The starting design was a 70-residue minibinder with three helices, set against a mostly helical face of its target, the hemoglobin-like flavoprotein fused to a Roadblock/LC7 domain from Methylacidiphilum.

The target sequence, which may cover just one domain: MTQERIKLIQKSWLYVMDKADEAGRLFYKRLFEVEPNVRSLFKENIEKQGKKLIDVINWIVLNLQDIDTVFGGAKELARRHVRYGVQVEHYPLVGHTLIWTLGNIIGKEWTKELEQAWTEAYEALSQVMIEEHKKGQ

The starting binder: MPSPTIEEVVDFMLEQRKRATGRSYSAAARRALVNILSDMSPDEIARVYDIFIERYIRNNLDDDDDDRRR

Here is the predicted structure of the unmutated complex.
């Protein structure tokens, strides 16, 4: 990931910060519309799950300049996901849903360049998580 | 004519996030935001700040339950 793309992601996140609960709700609404079968993986109520998701993303985004720390956190998250029954094929679903959600929350400031930056970041993180997931198999 | 400092903009943004979500930021997260804004142009900072001001005004009008606004 280039510093230019990291800065694009971080700047776009500034537009989301005060809408984080809305973003969490929209994410899970969309996720369950696209793939109802994953609902059983979520033991807590969806509002709590949305807050946890957005807190994780916020931490990742604010620390993107320290990519080694972010990848370390992603590995720990992946190890927890194995315990919860998350499958490798769930990572692309989550990624597409997240990027769709951000586009809807950000609105007119959402560009193709920004979409590509978020896609690259998610793909890098998900690759690290998938590799760690496979180790825990 | 006083313009807000980067830290004043960050603190305003964090206050709006707290009002909207109940979440406070750690000192480390605040420093990260200051660093992010420090790499932005004055025009970029002004755009973000204006969006938060707009949302603040809109949210307070909605909270006032004004009959003319229904």
């Amino acid at each position: 990931m280039t510093q230019e793309r990291i800065k694009l992601i971080q700047k776009s996140w500034l537009y989301v910060m005060d809408k984080a609960d809305e973003a969490g709700r929209l994410f899970y609404k969309r996720l369950f519309e696209v793939e109802p079968n994953v609902r059983s993986l979520f033991k807590e109520n969806i509002e709590k799950q949305g807050k946890k998701l957005i807190d994780v993303i916020n931490w990742i985004v604010l620390n993107l300049q320290d990519i080694d720390t972010v990848f370390g956190g992603a590995k720990e998250l992946a190890r927890r996901h194995v315990r919860y029954g998350v499958q490798v094929e769930h990572y692309p679903l989550v990624g597409h849903t997240l990027i769709w959600t951000l586009g809807n929350i950000i609105g007119k400031e959402w560009t193709k360049e920004l979409e590509q930056a978020w896609t690259e970041a998610y793909e890098a993180l998900s690759q690290v998580m998938i590799e760690e997931h496979k180790k825990g198999q | 004519m006083p313009s807000p400092t980067i830290e004043e903009v960050v603190d305003f943004m964090l206050e709006q996030r707290k009002r909207a979500t109940g979440r406070s930021y750690s000192a480390a997260a605040r420093r990260a935001l200051v660093n992010i804004l420090s790499d932005m142009s004055p025009d970029e900072i002004a755009r973000v700040y204006d969006i938060f001001i707009e949302r603040y005004i809109r949210n307070n009008l909605d909270d006032d339950d004004d009959d003319r606004r229904r």

All structures and binding effects described here came from a prediction model, not from the lab.

Binder residues M13, L33, L37, M40 and V48 gathered over a hydrophobic patch formed by the target's L14, Y15, M17 and L62. Charges met around the rim, where the binder's R17 and R23 paired with target D55, its E44 with K11, and its R55 with D18. Each trial was made on, and compared with, the best design so far, called the reference.

Trial 1 made two swaps in helix 2, A29Y and I36R, and came out far behind in the prediction. A29 had grazed target L62 and I36 had rested against Q10, but the variant could not be placed with confidence. Either larger side chain may have crowded the interface.

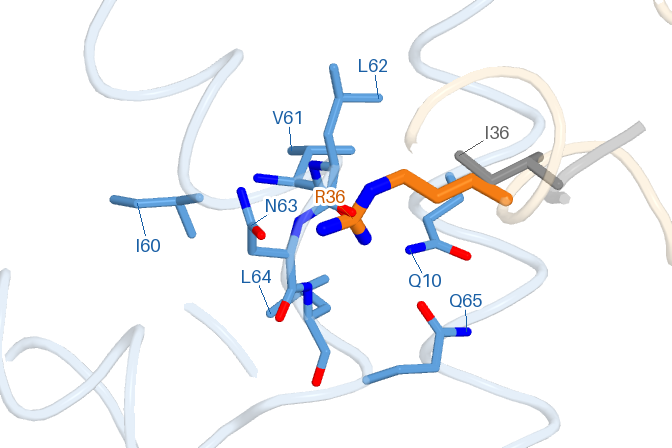
I36R overlaid on the earlier pose near target Q10 and L62, with the old side chain gray, the new one orange and target residues blue. Here and below, any dashes link polar atoms that lie close in one sampled model; the discussion ignores those that don't recur across predictions.

Trial 2, F52D in helix 3, was expected to hurt. The phenylalanine had lain against target D18, and with aspartate there the model found no reliable pose. The swap removed a broad packing surface and probably brought two negative charges together.

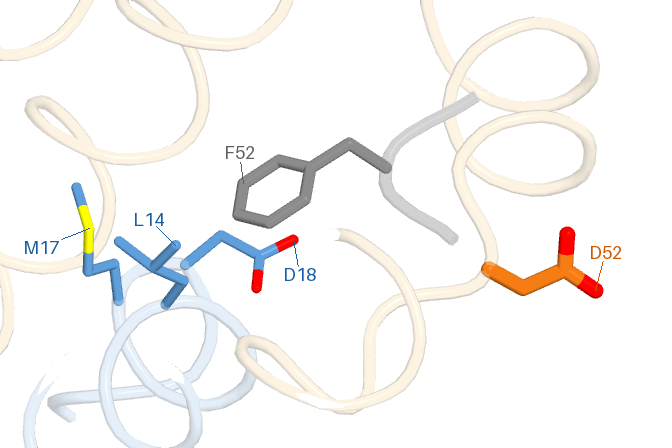
F52D overlaid on the earlier pose, beside target L14, M17 and D18.

In trial 3, L37D and D39V in helix 2 made the design far less likely to bind, by the model. L37 had covered target L14 and D39 had leaned on K7, and no convincing arrangement replaced those contacts. Burying a charge against L14 seems the likelier problem, though neither swap was tested alone.

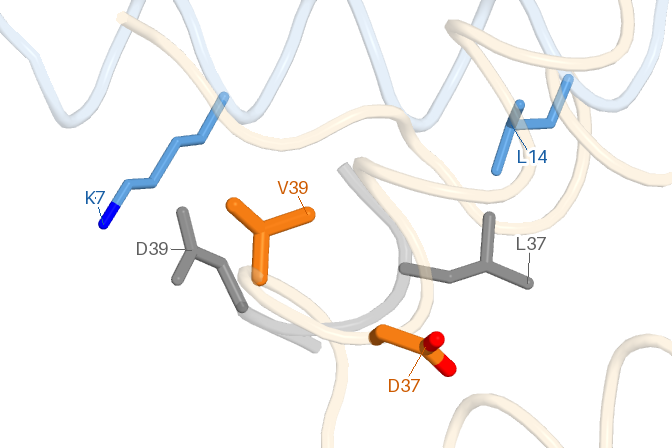
L37D and D39V overlaid on the earlier pose, with target K7 and L14.

Trial 4 paired A20V in helix 1 with A32G in helix 2 and was far inferior by the score. The alanines had only brushed the target, A20 at D18 and D21 and A32 at L62, so contacts hardly explain why the pose became uncertain. Both valine and glycine favor helices less than alanine does, which may have mattered.

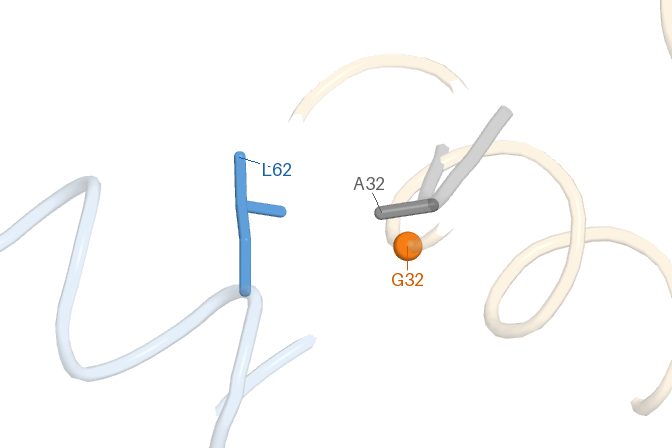
A32G next to target L62.

Trial 5 introduced I51H in helix 3, and the modelled interface improved greatly. Isoleucine had packed against target Y15. Histidine kept that contact and added a hydrogen bond to D18. A ring with polar nitrogens appears well suited to a spot between an aromatic side chain and an acid. This variant replaced the starting design as the reference.

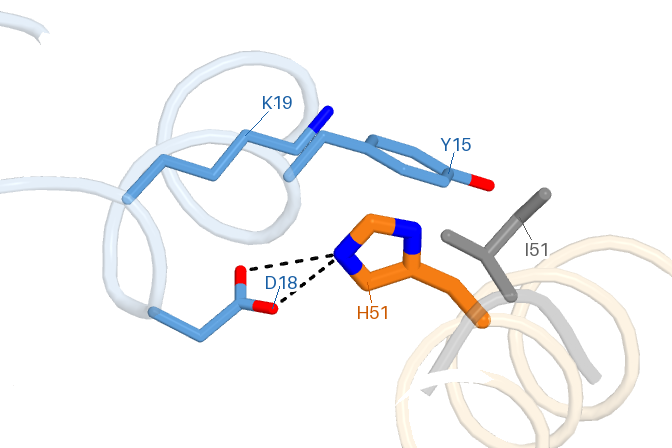
I51H among target Y15, D18 and K19.

Trial 6 combined F52W and D67R, both in helix 3, and came out ahead in the prediction. In the reference, F52 touched target L14 and D18. Tryptophan lay against M17 and D18 and made a hydrogen bond to the backbone of L14, something a phenylalanine side chain cannot do. Binder H51 also settled against D18, while T21 and R23 let go of target D21, and R23 lost its bond to the K51 backbone. Position 67 had no lasting contact in either form, so W52 is the more plausible contributor, but the two swaps were tested and carried forward together.

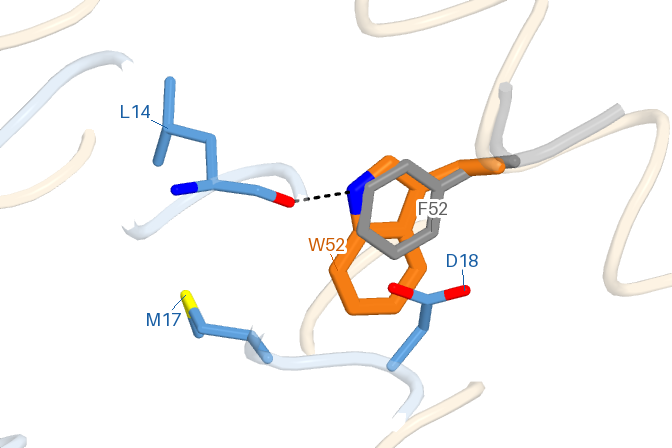
F52W with target L14, M17 and D18.

With T5S in the opening loop and R55S in helix 3, trial 7 was superior by the score. Position 5 stayed off the target. R55 was by now concentrated on target D18, through packing, a salt bridge and a backbone hydrogen bond. Serine gave up the salt bridge but still touched D18 and hydrogen-bonded to it. A short polar group may be cheaper to hold in place, and it puts no positive charge near target K19, although T5S could also have contributed. Both swaps entered the reference.

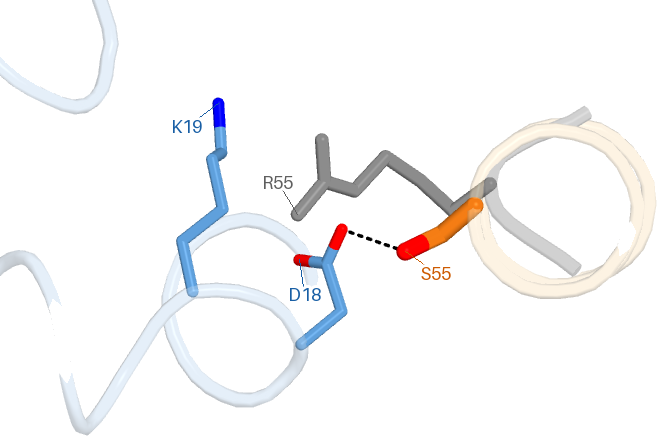
R55S beside target D18 and K19.

Trial 8 tested I36H alone, and the modelled interface deteriorated sharply. With isoleucine no longer against target Q10, the binder had no dependable pose. This helix 2 site seems to prefer a compact hydrocarbon to a polar ring, even though its partner is a glutamine, whose carbon stem can offer a packing surface.

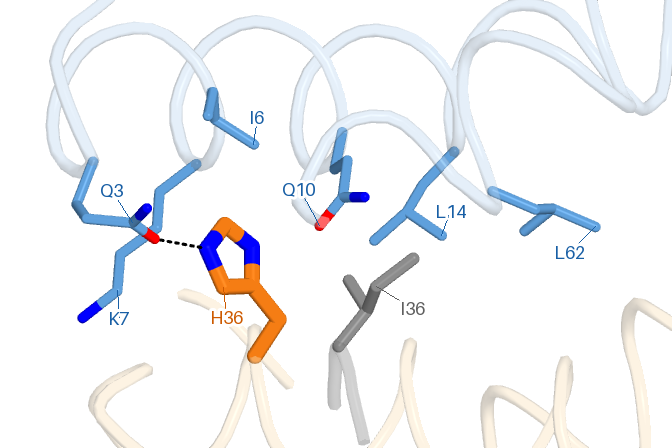
I36H surrounded by target K7, Q10, L14 and L62.

Trial 9, M1Q and R68G, finished about level with the reference. The positions lie at opposite ends of the binder chain, and neither engaged the target steadily before or after, which fits the lack of change. The swaps were not kept.

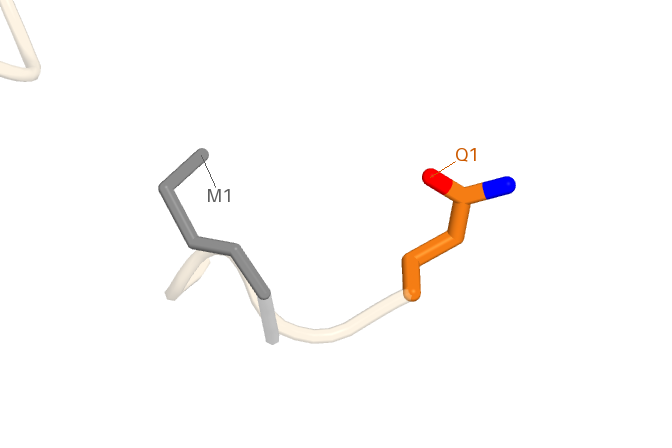
M1Q with the old binder overlaid on the new pose and no target residue close enough to draw.

Trial 10 placed Y25H in the loop between helices 1 and 2 and left the prediction essentially unchanged. The tyrosine had hydrogen-bonded to target N58 in the starting design but now only skimmed it, and histidine made no stable contact. Meanwhile, binder R17 exchanged a hydrogen bond to the target's M17 backbone for a salt bridge with D55. There was apparently little to lose at position 25, and the reference kept its tyrosine.

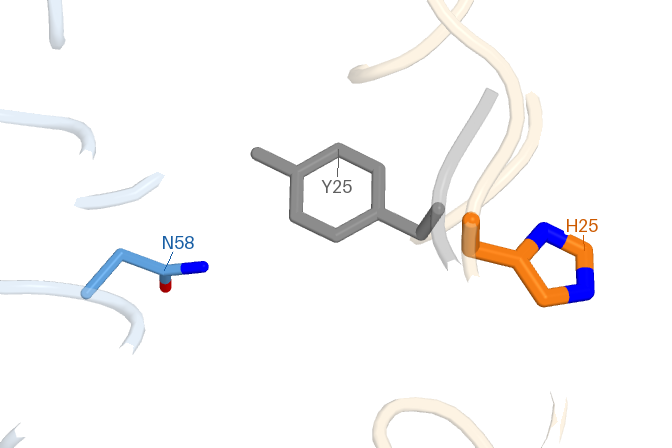
Y25H near target N58.

Trial 11 joined I36N in helix 2 to V48F in helix 3 and fell far behind in the prediction. The binder adopted a different pose. N36 hydrogen-bonded to target Q10, where isoleucine had packed, and also touched K7. V48 had sat on target L14 and Y15, whereas F48 met Q10, L14 and L62. The larger ring may not have fitted the original arrangement, and a new hydrogen bond was no guarantee of a better design.

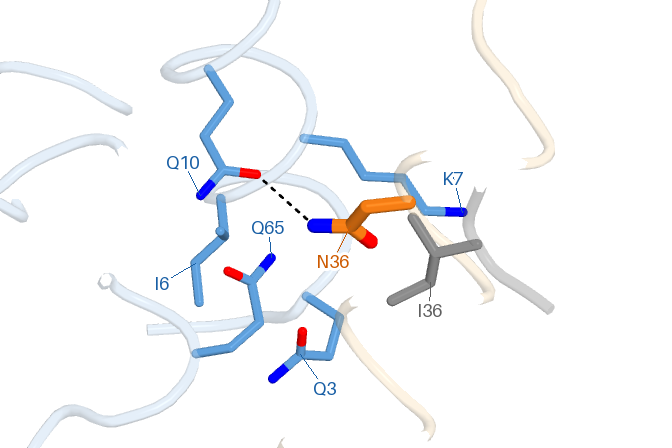
I36N with the old binder overlaid on the new pose, near target K7 and Q10.

The swaps of trial 12, L33V in helix 2 and E44Q in helix 3, were expected to hurt badly. L33 had spanned target M17 and L62, but the shorter valine reached only L62. E44 had formed a salt bridge with target K11, while the neutral glutamine merely grazed Y15. New contacts from binder I36 to L14 and from D39 to K11 evidently did not compensate. How much of the cost came from packing and how much from charge cannot be separated.

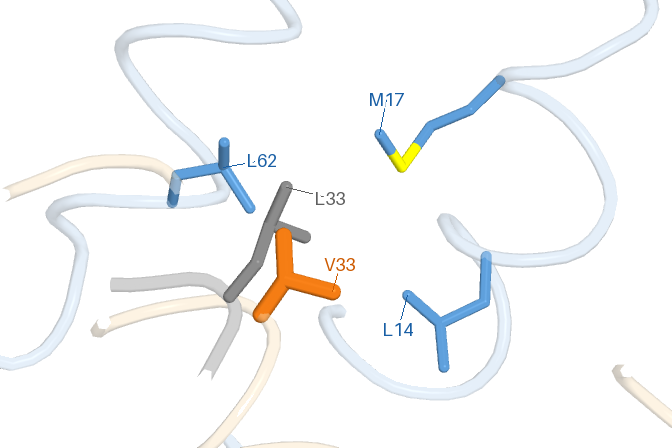
L33V with target L14, M17 and L62.

Trial 13 brought R17W to helix 1 and E44I to helix 3, leaving a design that the model rated far less likely to bind. R17 had lain along target M17 and hydrogen-bonded to its backbone, and E44 had paired with K11. The variant had no trustworthy placement. Removing the partner of K11 is a common thread with trial 12, though the bulky tryptophan could also be responsible.

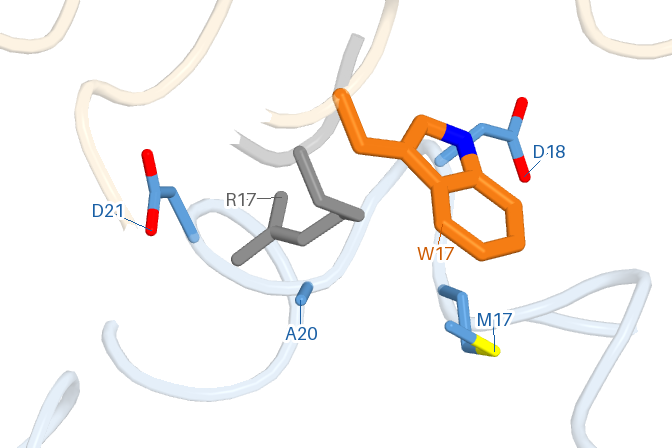
R17W overlaid on the earlier pose, by target M17, D18 and D21.

Trial 14, the single swap I36F, was far inferior by the score. The isoleucine's contact with target Q10 gave way to an uncertain pose. Since phenylalanine is also hydrophobic, the result suggests that size and shape matter at this position.

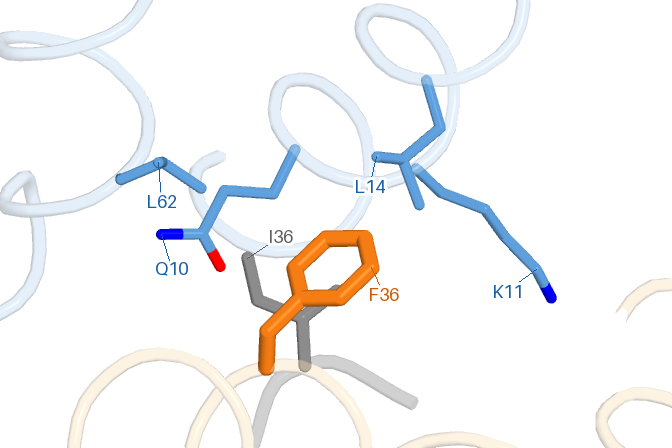
I36F among target Q10, K11, L14 and L62.

In trial 15, V9I in helix 1 and H51V in helix 3 made the modelled interface deteriorate greatly. Neither residue at position 9 held a contact with the target. V51 still met target Y15 but lacked histidine's packing and hydrogen bond with D18. The pose shifted, and binder S55 stopped packing against D18 too. Together with trial 5, this suggests that position 51 does best when it engages both Y15 and D18.

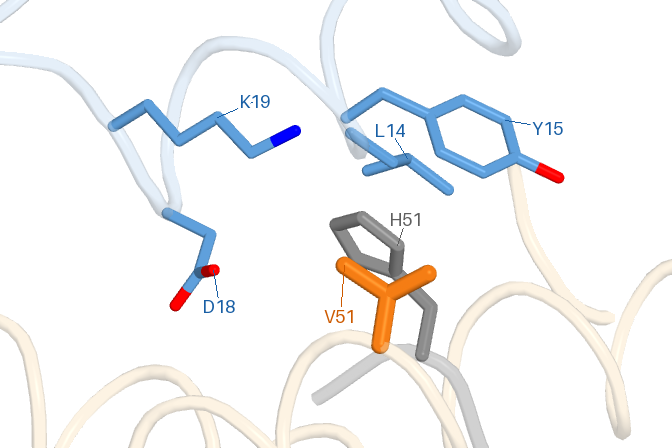
H51V with target L14, Y15, D18 and K19.

Trial 16 tried I36M with V48T and came out far behind in the prediction. The old residues had packed against the target, I36 at Q10 and V48 at L14 and Y15, and the model could not settle on a position for the variant. Methionine is longer and more flexible than isoleucine, while threonine brings a hydroxyl to a hydrophobic contact. Either could have loosened the fit.

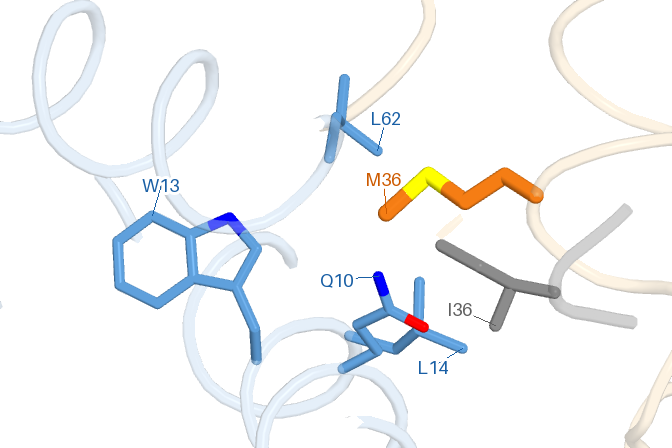
I36M near target Q10, W13, L14 and L62.

D39H in helix 2 and R58M in helix 3 made up trial 17, which was inferior by the score. In the reference, D39 both touched target K7 and formed a salt bridge with it. Histidine preserved only the touch. Position 58 had no persistent contact either way, so the missing charge pair is the simplest explanation.

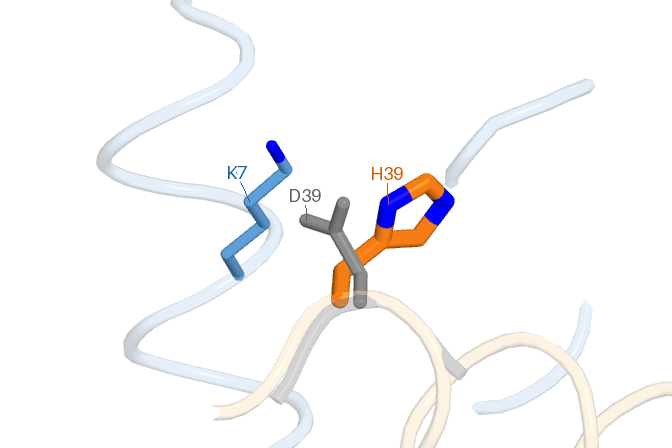
D39H beside target K7.

Trial 18 applied A29E in helix 2 and I45V in helix 3, and the pair was expected to help. Where alanine had scarcely reached target L62, glutamate packed against it and hydrogen-bonded to N58. Its carbon stem and polar tip seem to match those neighbors. Position 45 made no steady contact, though an indirect effect is possible. The gain came despite binder R17 losing its hold on target M17, and both swaps were kept.

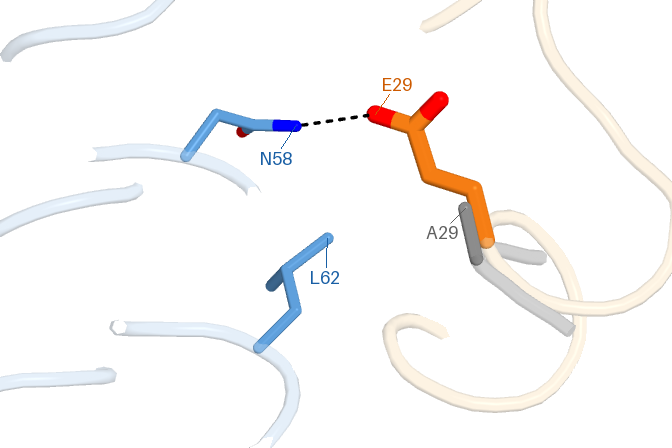
A29E with target N58 and L62.

That design was the best overall, far ahead of the start in the prediction and with a confidently modelled interface. It carried T5S, A29E, I45V, H51 in place of I51, F52W, R55S and D67R.

Its sequence: MPSPSIEEVVDFMLEQRKRATGRSYSAAERRALVNILSDMSPDEVARVYDHWIESYIRNNLDDDDDRRRR

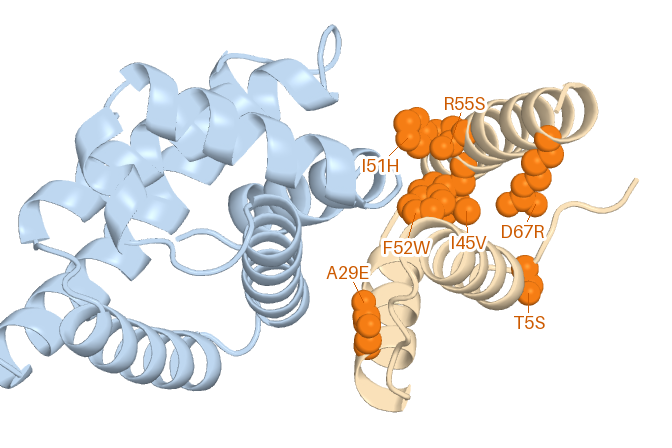
The whole final complex, with the target pale blue, the binder pale orange and side chains that differ from the start as orange spheres.

For this target, the predictions favor a closely fitted hydrophobic center: binder L33 across target M17 and L62, L37 and M40 on L14, and V48 on L14 and Y15. They also favor isoleucine at binder position 36, against target Q10. Histidine and phenylalanine were each very costly there on their own, and arginine, asparagine and methionine all appeared in pairs that fared much worse.

Around target D18, the model prefers side chains that pack and hydrogen-bond at once. Binder H51 has the clearest support, while W52 and S55 each arrived with a second swap away from the interface. E29, also introduced in a pair, follows the same pattern at target N58 and L62. At the rim, the favored design keeps complementary charges, with binder D39 facing target K7, E44 facing K11 and R23 facing D55.

The predictions argue against an acid at binder position 52 or a ring at 36. With less certainty, because the evidence comes from paired swaps, they also discourage making the hydrophobic center polar, resizing its side chains, placing glycine in helix 2, and neutralizing the acids that meet the target's lysines.